The surface this binder covers is mostly helical, a stretch of leucines and aromatic rings bordered by charged side chains. It belongs to a BlaI/MecI/CopY family transcriptional regulator from bacterium 1XD42-8.

Target sequence: MKIKYHVSETEMEILQWLWDEKRKITSREIMDHFNGSQGKTWTKQTLNTFLTRLLKKGMLETESRGNKYLYFPTLSRKDYEKGKARELLDSMYLGSIRNFIAALSGGGKLNKEESMELRDLLDK

The starting design is a two-helix minibinder of 74 residues: RRRRLLRRAYRFFSGMIRSDIRAFERALARARAAAAGGDEEGEMSADFYEEMVRLLRELLRRLDRKYRRAMRRS

This is the structural model for those sequences.
């Protein structure tokens, strides 16, 4: 399962509260918190949409407790930030640096296409 | 010539990585100052920037090692 670290503002609000609570929590409790102290007007269907997105992203897991599901984060705050950092690094440097490092590992031999790509990049 | 191109590319990539490290180190210092003042957002930002610096330093070390090895063989 691959974790997707891009979350919406609302999804982050839910995660932040779950990280603060440090326990497994029912959807009813989540809705009561956000509709109560946070002033939201969420329906059960609306909350389920946000929770389903977070589950699909791998940010949450569930555990059955009787006839209810308990929700909890898959990552600590720290591990979430580390994953975000890794994801950003991959997006910033994917391709050109990796190709260059691979060429260096092969003794620095470049084919014509690789040479052209590097010249184009450097002459920008 | 190939060696000249490799040298130019190395300087370009290592320079870019070092520049990013400096930027994230400055951001880290600011985040740590905010965290010391009790700002929870500052604590999370510090974790993110610290990891960015660590990963970029690892990338730079790998690039340097591979470059030195490649240039020594010719």
């Amino acid at each position: 399962m691959k974790i997707k670290y891009h979350v919406s503002e609302t999804e982050m609000e839910i995660l932040q509260w779950l990280w603060d609570e440090k326990r497994k929590i029912t959807s009813r409790e989540i809705m009561d918190h956000f509709n109560g102290s946070q002033g939201k007007t969420w329906t059960k269907q609306t909350l389920n949409t946000f929770l389903t997105r977070l589950l699909k992203k791998g940010m949450l897991e569930t555990e059955s407790r009787g006839n209810k599901y308990l929700y909890f984060p898959t990552l600590s705050r720290k591990d979430y930030e580390k994953g975000k950092a890794r994801e950003l690094l991959d997006s910033m440097y994917l391709g050109s640096i990796r190709n260059f490092i691979a060429a260096l590992s092969g003794g620095g031999k470049l084919n014509k296409e690789e040479s052209m790509e590097l010249r184009d990049l450097l002459d920008k | 010539r190939r060696r000249r191109l490799l040298r130019r590319a190395y300087r370009f990539f290592s320079g870019m990585i070092r520049s990013d490290i400096r930027a994230f180190e400055r951001a880290l210092a600011r985040a740590r100052a905010a965290a010391a003042g009790g700002d929870e957002e500052g604590e999370m930002s510090a974790d993110f920037y610290e990891e960015m610096v660590r990963l970029l330093r690892e990338l730079l070390r790998r690039l340097d090692r591979k470059y030195r090895r490649a240039m020594r063989r010719s």

All structures here are computed, and each effect on binding is judged from a model's rating of the interface, not from a measurement. Each candidate is made from the parent, the best design so far. Mutated residues always belong to the binder, and the residues they touch belong to the target.

The first candidate carries F13N and L55Q. Phe13, on the first helix, lies against the target's Ser96, Ile97, Phe100, Leu118 and Leu121, while Leu55, on the second, meets Ala85, Arg86 and Leu89. Predicted binding falls sharply, and no reliable pose emerges. Polar amides probably suit these largely nonpolar sites poorly, though the two effects cannot be separated.

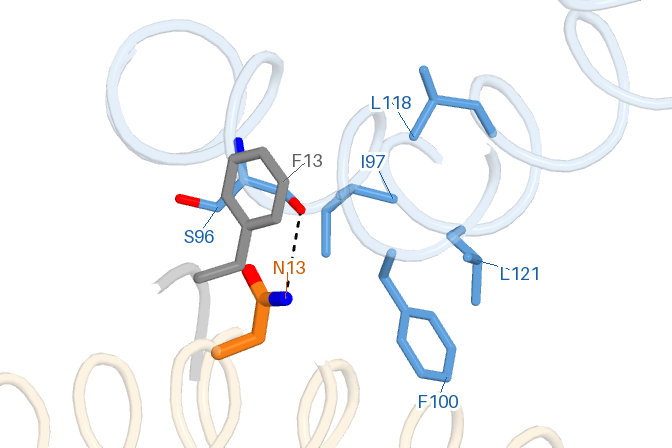
F13N, with the old side chain gray, the new one orange, and target Ser96, Ile97, Phe100, Leu118 and Leu121 blue. Here and below, any dashes link polar atoms that lie close in one sampled model; the text counts only contacts that most of the models share.

F12M replaces a ring resting on target Leu121 and Leu122, and L55W enlarges the leucine beside Ala85. In this model, the pair appears to leave the binder far worse at binding, without a dependable pose. Tryptophan may be too bulky for its site, or the lost ring may matter.

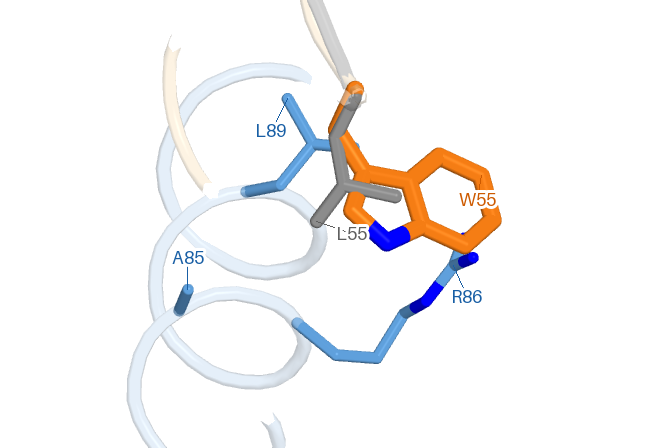
L55W laid onto the parent's pose, beside target Ala85, Arg86 and Leu89.

Next come L5F and A33E. Leu5 touches target Leu110, Ser115, Leu118 and Arg119, while Ala33 has no lasting contact. With these mutations, predicted binding goes up, and the candidate becomes the parent. The pose shifts: Phe5 meets Phe100, Leu110, Glu114, Glu117 and Leu118, and binder Arg2 forms a salt bridge with Glu117. Since Glu33 stays off the interface, the likelier cause is the larger ring filling space among the target's nonpolar side chains.

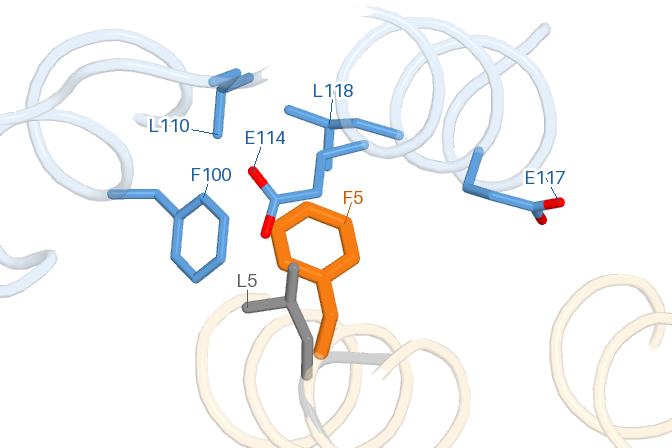
L5F, with the old binder laid onto the new pose, among target Phe100, Leu110, Glu114, Glu117 and Leu118.

F5L takes that ring away from target Phe100 and its neighbors, and A34R changes a residue outside the interface. Together they probably impair binding in the model. Leu5 returns to its original partners, and binder Arg2 loses its salt bridge. Glu33 is still present, which supports Phe5 as the source of the earlier gain.

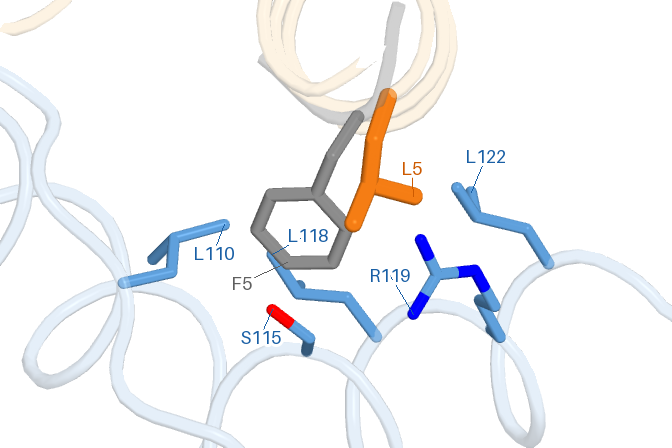
F5L, with the old binder laid onto the new pose, near target Leu110, Ser115, Leu118 and Arg119.

F48S and K66R alter the second helix, where Phe48 covers target Glu81, Lys84, Ala85 and Leu88, and Lys66 leans on Leu121. The computed verdict is greatly reduced binding. Ser48 hydrogen-bonds to Glu81, and Arg66 to the backbone of Asp120, Asp123 and Lys124. Such bonds must compete with water and may not repay the loss of a packed ring, though either mutation could be responsible.

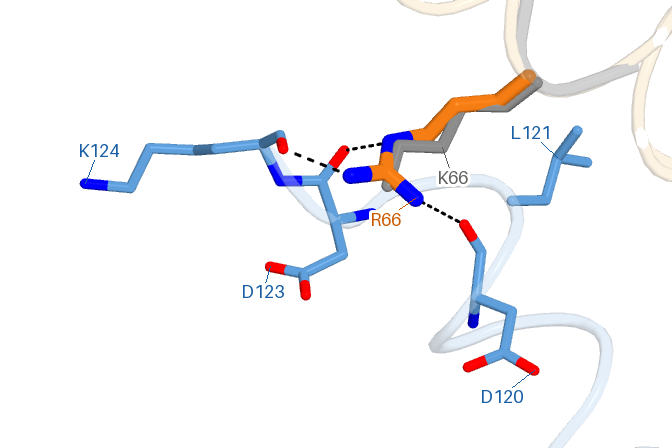
K66R beside target Asp120, Leu121, Asp123 and Lys124.

R2Y removes the charge paired with target Glu117, and M44S shortens a methionine lying against Gln16, Arg77, Tyr80 and Glu81. Set against the parent, this candidate is a weaker predicted binder. In a shifted pose, Tyr2 meets Lys109 and Ser44 only grazes the target. Both the missing salt bridge and the thinner packing may contribute.

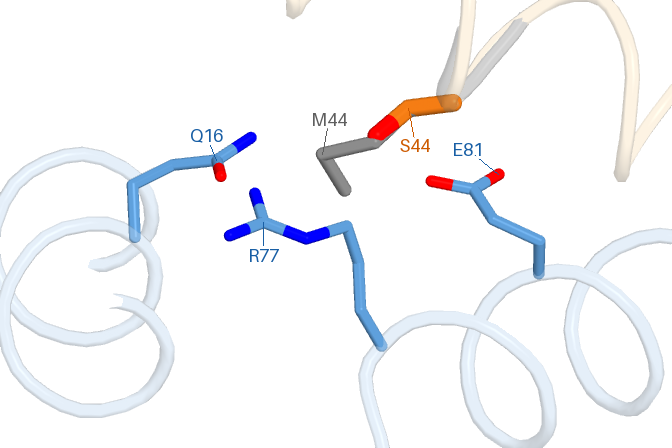
M44S, with the old binder laid onto the new pose, near target Gln16, Arg77 and Glu81.

F5L is now paired with R8E, changing the ring beside target Phe100 and an arginine touching Leu104. Modelled binding goes down. Leu5 again takes up its starting contacts, and Glu8 merely brushes Leu122. A similar loss with a different companion points to the removal of Phe5.

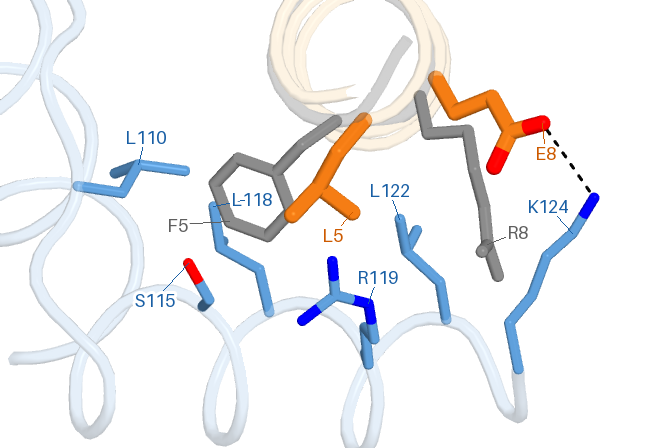
F5L and R8E, with the old binder laid onto the new pose, near target Leu110, Leu118, Arg119 and Leu122.

R8L changes the same arginine beside target Leu104, while L55W replaces the leucine against Ala85, Arg86 and Leu89. In this model, the binder appears much worse at binding and cannot be placed with confidence. Both candidates containing Trp55 fare badly, suggesting limited room there.

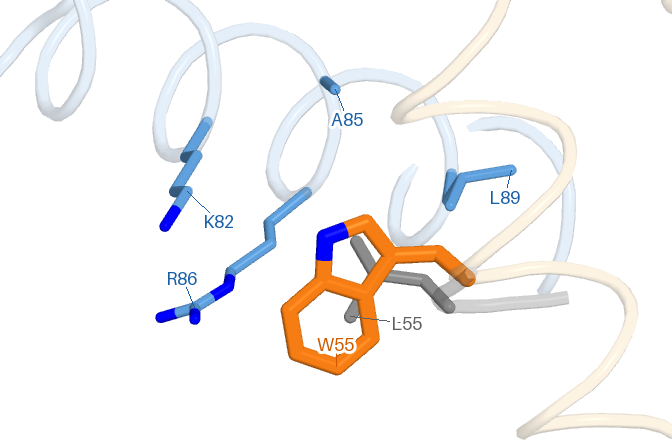
L55W with target Lys82, Ala85, Arg86 and Leu89.

F12L and F24L exchange two rings for leucine: Phe12 touches target Asn99 and Phe100, and Phe24 touches Met92. If both are made, expected binding drops steeply, and no trustworthy pose remains. Nonpolar character alone seems insufficient, so at least one site may need the reach or flat face of a ring.

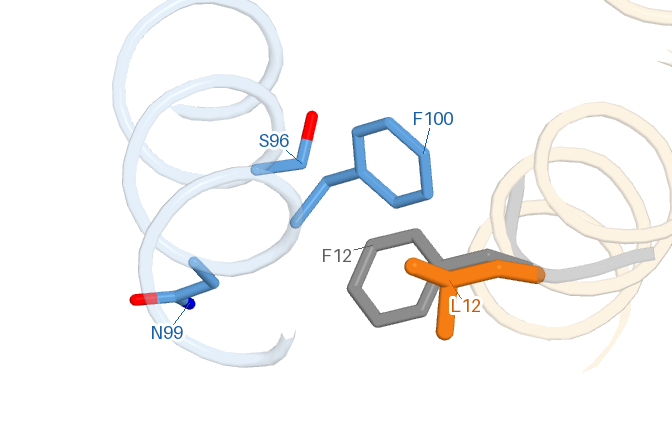
F12L laid onto the parent's pose, near target Ser96, Asn99 and Phe100.

F5A and F13H change the two rings that share target Phe100 and Leu118. The pair probably impairs binding, by the model's account. The binder shifts, Ala5 makes no steady contact, and His13 keeps only Phe100. A methyl group and a polar ring presumably cover this hydrophobic patch less well.

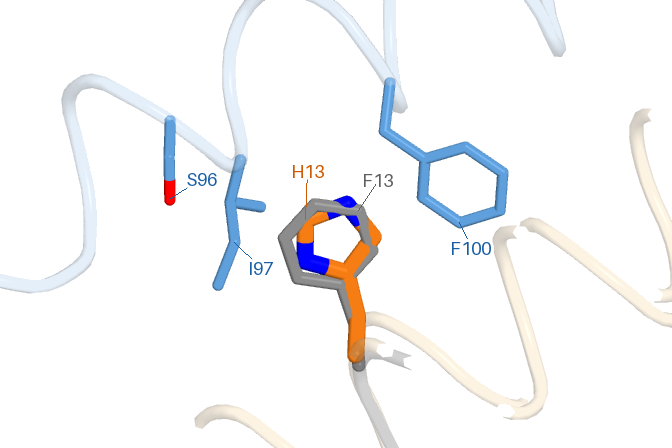
F13H, with the old binder laid onto the new pose, near target Ser96, Ile97 and Phe100.

F5H replaces the ring among target Phe100, Leu110 and Leu118, and L6V trims a leucine that just reaches Glu117. The predicted verdict is reduced binding. The pose moves, bringing His5 to Ala103 and Val6 to Leu104. Histidine does not hold the phenylalanine's place, suggesting that position 5 needs hydrophobic bulk as well as a ring.

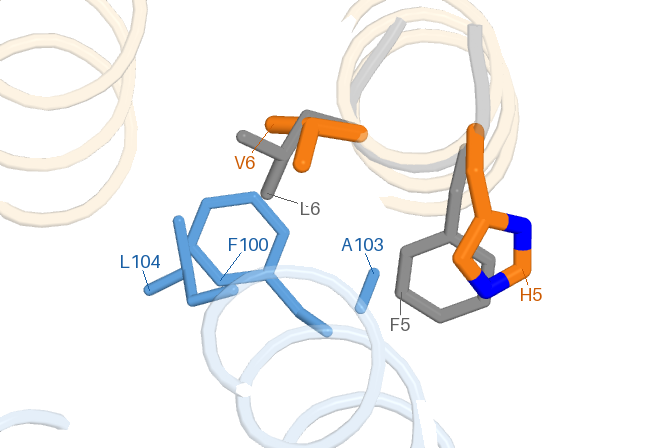
F5H and L6V, with the old binder laid onto the new pose, near target Phe100, Ala103 and Leu104.

R2A removes the partner of target Glu117, and F13I alters the ring against Ser96, Ile97, Phe100, Leu118 and Leu122. Compared with the parent, this is a far weaker binder in the prediction, with no settled pose. Branched isoleucine may fit the ring's site poorly, and the lost charge may add to the cost.

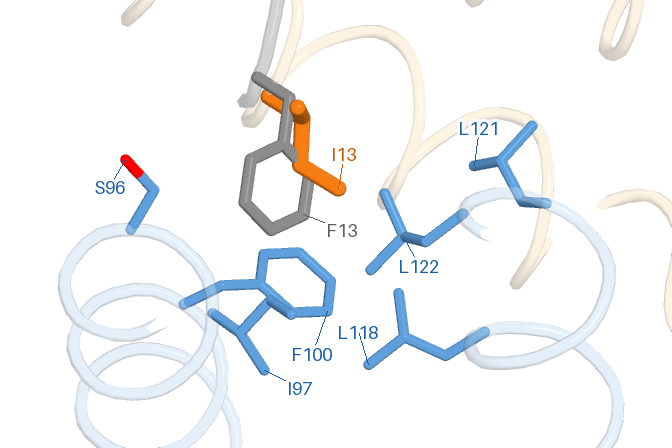
F13I among target Ser96, Ile97, Phe100, Leu118, Leu121 and Leu122.

K66R returns with S74V. Lys66 rests on target Leu121, and Ser74, at the chain's end, has no regular partner. Computed binding goes down markedly. Arg66 now touches Ile101 and Leu104 and hydrogen-bonds to Ser105, while binder Phe5 loses Phe100 and Glu114. Val74 remains free, so suspicion falls on Arg66, which may also have contributed to the loss alongside F48S.

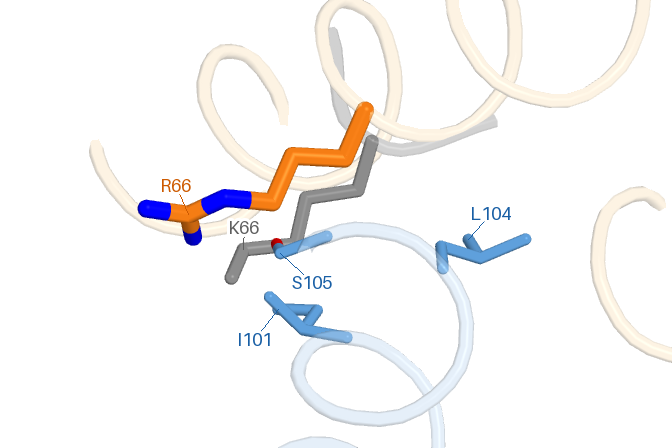
K66R, with the old binder laid onto the new pose, near target Ile101, Leu104 and Ser105.

E40W and E51Y make two acids aromatic. Glu40 pairs with target Arg77, close to the like charge of target Asp20, and Glu51 pairs with Arg86 while touching Lys82 and Ala85. In this model, the mutations appear to leave binding far poorer. The pose shifts, Trp40 finds no stable contact, and Tyr51 lies on Glu81, Lys82 and Ala85. Charge pairing probably serves this edge better than bulk.

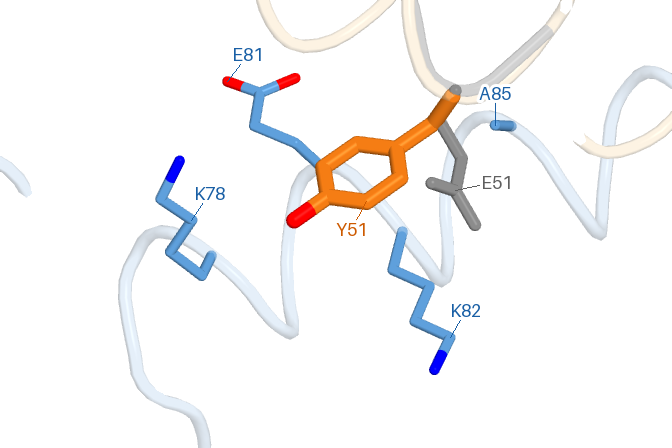
E51Y, with the old binder laid onto the new pose, near target Lys78, Glu81, Lys82 and Ala85.

L59G deletes a side chain touching target Tyr93, and R73Y replaces an arginine paired with Glu117. With both made, predicted binding falls a long way, and the pose is uncertain. Glycine offers no side-chain packing and tends to loosen helices, which may compound the loss of the salt bridge.

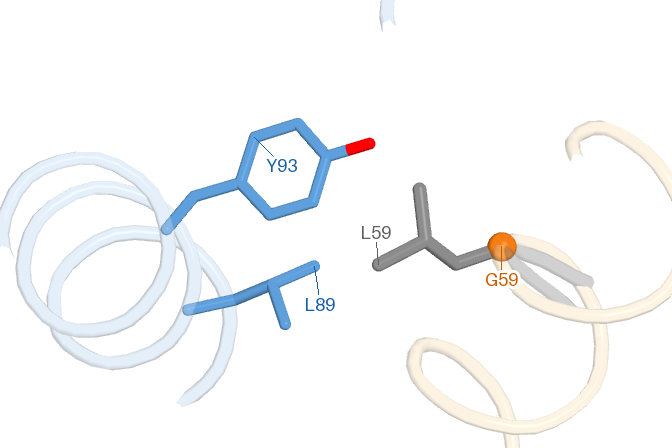
L59G laid onto the parent's pose, beside target Leu89 and Tyr93.

M44E and L63N change the methionine near target Arg77, Tyr80 and Glu81 and a leucine on Leu121. They probably impair binding severely, and the model finds no convincing pose. Both trade nonpolar packing for polar groups, and Glu44 might also be repelled by Glu81.

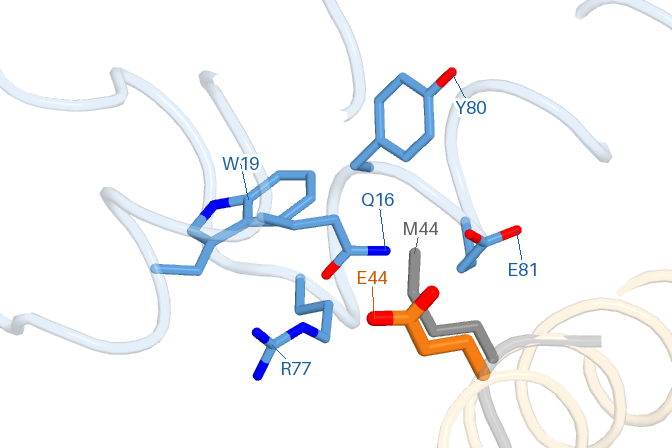
M44E laid onto the parent's pose, near target Gln16, Trp19, Arg77, Tyr80 and Glu81.

F48L shrinks the ring over target Glu81, Lys84, Ala85 and Leu88, and L56A shortens a leucine against Leu89. The modelled verdict is much reduced binding. Leu48 loses Glu81, Ala56 scarcely reaches Leu89, and the shifted pose parts binder Phe5 from Phe100. Full-sized side chains on the second helix may help seat the first.

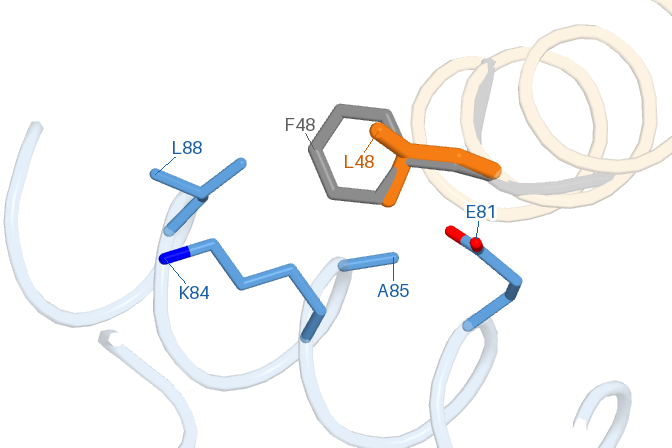
F48L, with the old binder laid onto the new pose, near target Glu81, Lys84, Ala85 and Leu88.

R62H and K66E replace basic residues touching target Lys124 and Leu121, respectively. Beside the parent, this candidate is predicted to be a far weaker binder. It adopts a different pose, with both new residues on Ile101 and Glu66 also meeting Leu104 and Ser105. Losing positive charge may disfavor the parent's placement near the target's Asp120 and Asp123.

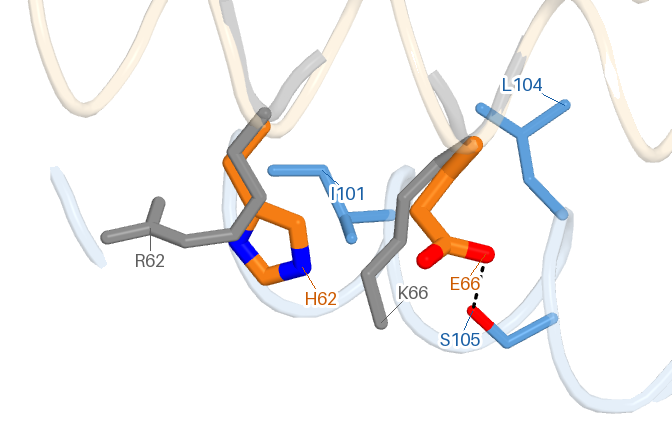
K66E and R62H, with the old binder laid onto the new pose, near target Ile101, Leu104 and Ser105.

A34R, away from the interface, is combined with L59K, at the leucine touching target Tyr93. Predicted binding goes up, and both mutations are kept. Arg34 makes no steady contact, while Lys59 still lies against Tyr93. That tyrosine also gains packing from binder Met16 and Leu56 and a hydrogen bond from binder Asp20, although binder Phe48 loses Leu88. Lysine's hydrocarbon stem plausibly covers the ring while its charge stays in water. Neither mutation is tested alone, however, and similar Tyr93 contacts appear in poorer candidates, so the contacts explain the gain only partly.

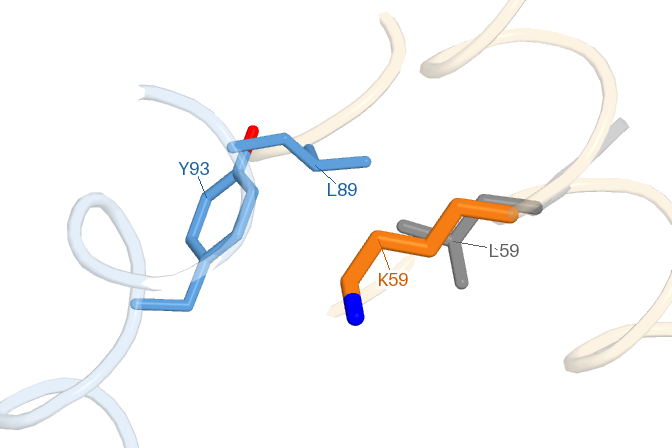
L59K beside target Leu89 and Tyr93.

This candidate is the best overall. It carries L5F, A33E, A34R and L59K, has a confidently modelled interface, and is predicted to bind far better than the starting design.

Final sequence: RRRRFLRRAYRFFSGMIRSDIRAFERALARARERAAGGDEEGEMSADFYEEMVRLLREKLRRLDRKYRRAMRRS

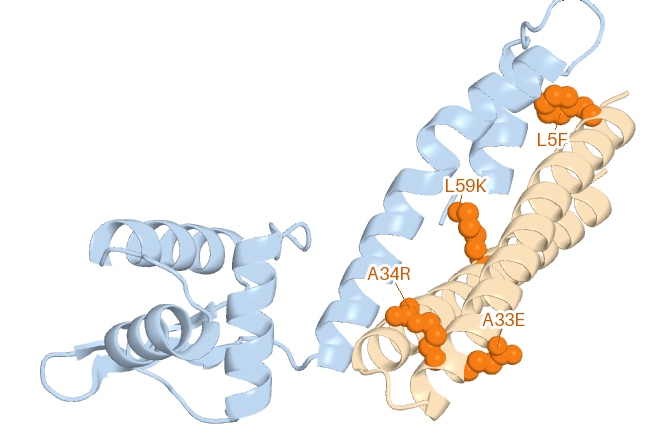
The final complex, with the target pale blue, the binder pale orange, and side chains that differ from the start as orange spheres.

The predictions favor a binder whose first helix gathers large nonpolar rings around target Phe100. Phe5 has the strongest support, since candidates with leucine, alanine or histidine there all fare worse. Phe12 and Phe13 complete the cluster, and binder Arg2 borders it with a salt bridge to target Glu117. On the second helix, the predictions favor closely fitting nonpolar side chains, Met44, Phe48, Leu55 and Leu56, along the target helix from Arg77 to Leu89, with acids at binder positions 40 and 51 near its basic residues. Target Tyr93 is best served by a long side chain at position 59, lysine in the best design, and target Leu121 by binder Leu63 and Lys66.

Because the mutations come in pairs, the warnings about single positions are inferences. The predictions disfavor shrinking the main nonpolar side chains or making them polar, replacing the flanking acids with rings, and placing tryptophan at 55, glycine at 59, or arginine or glutamate at 66.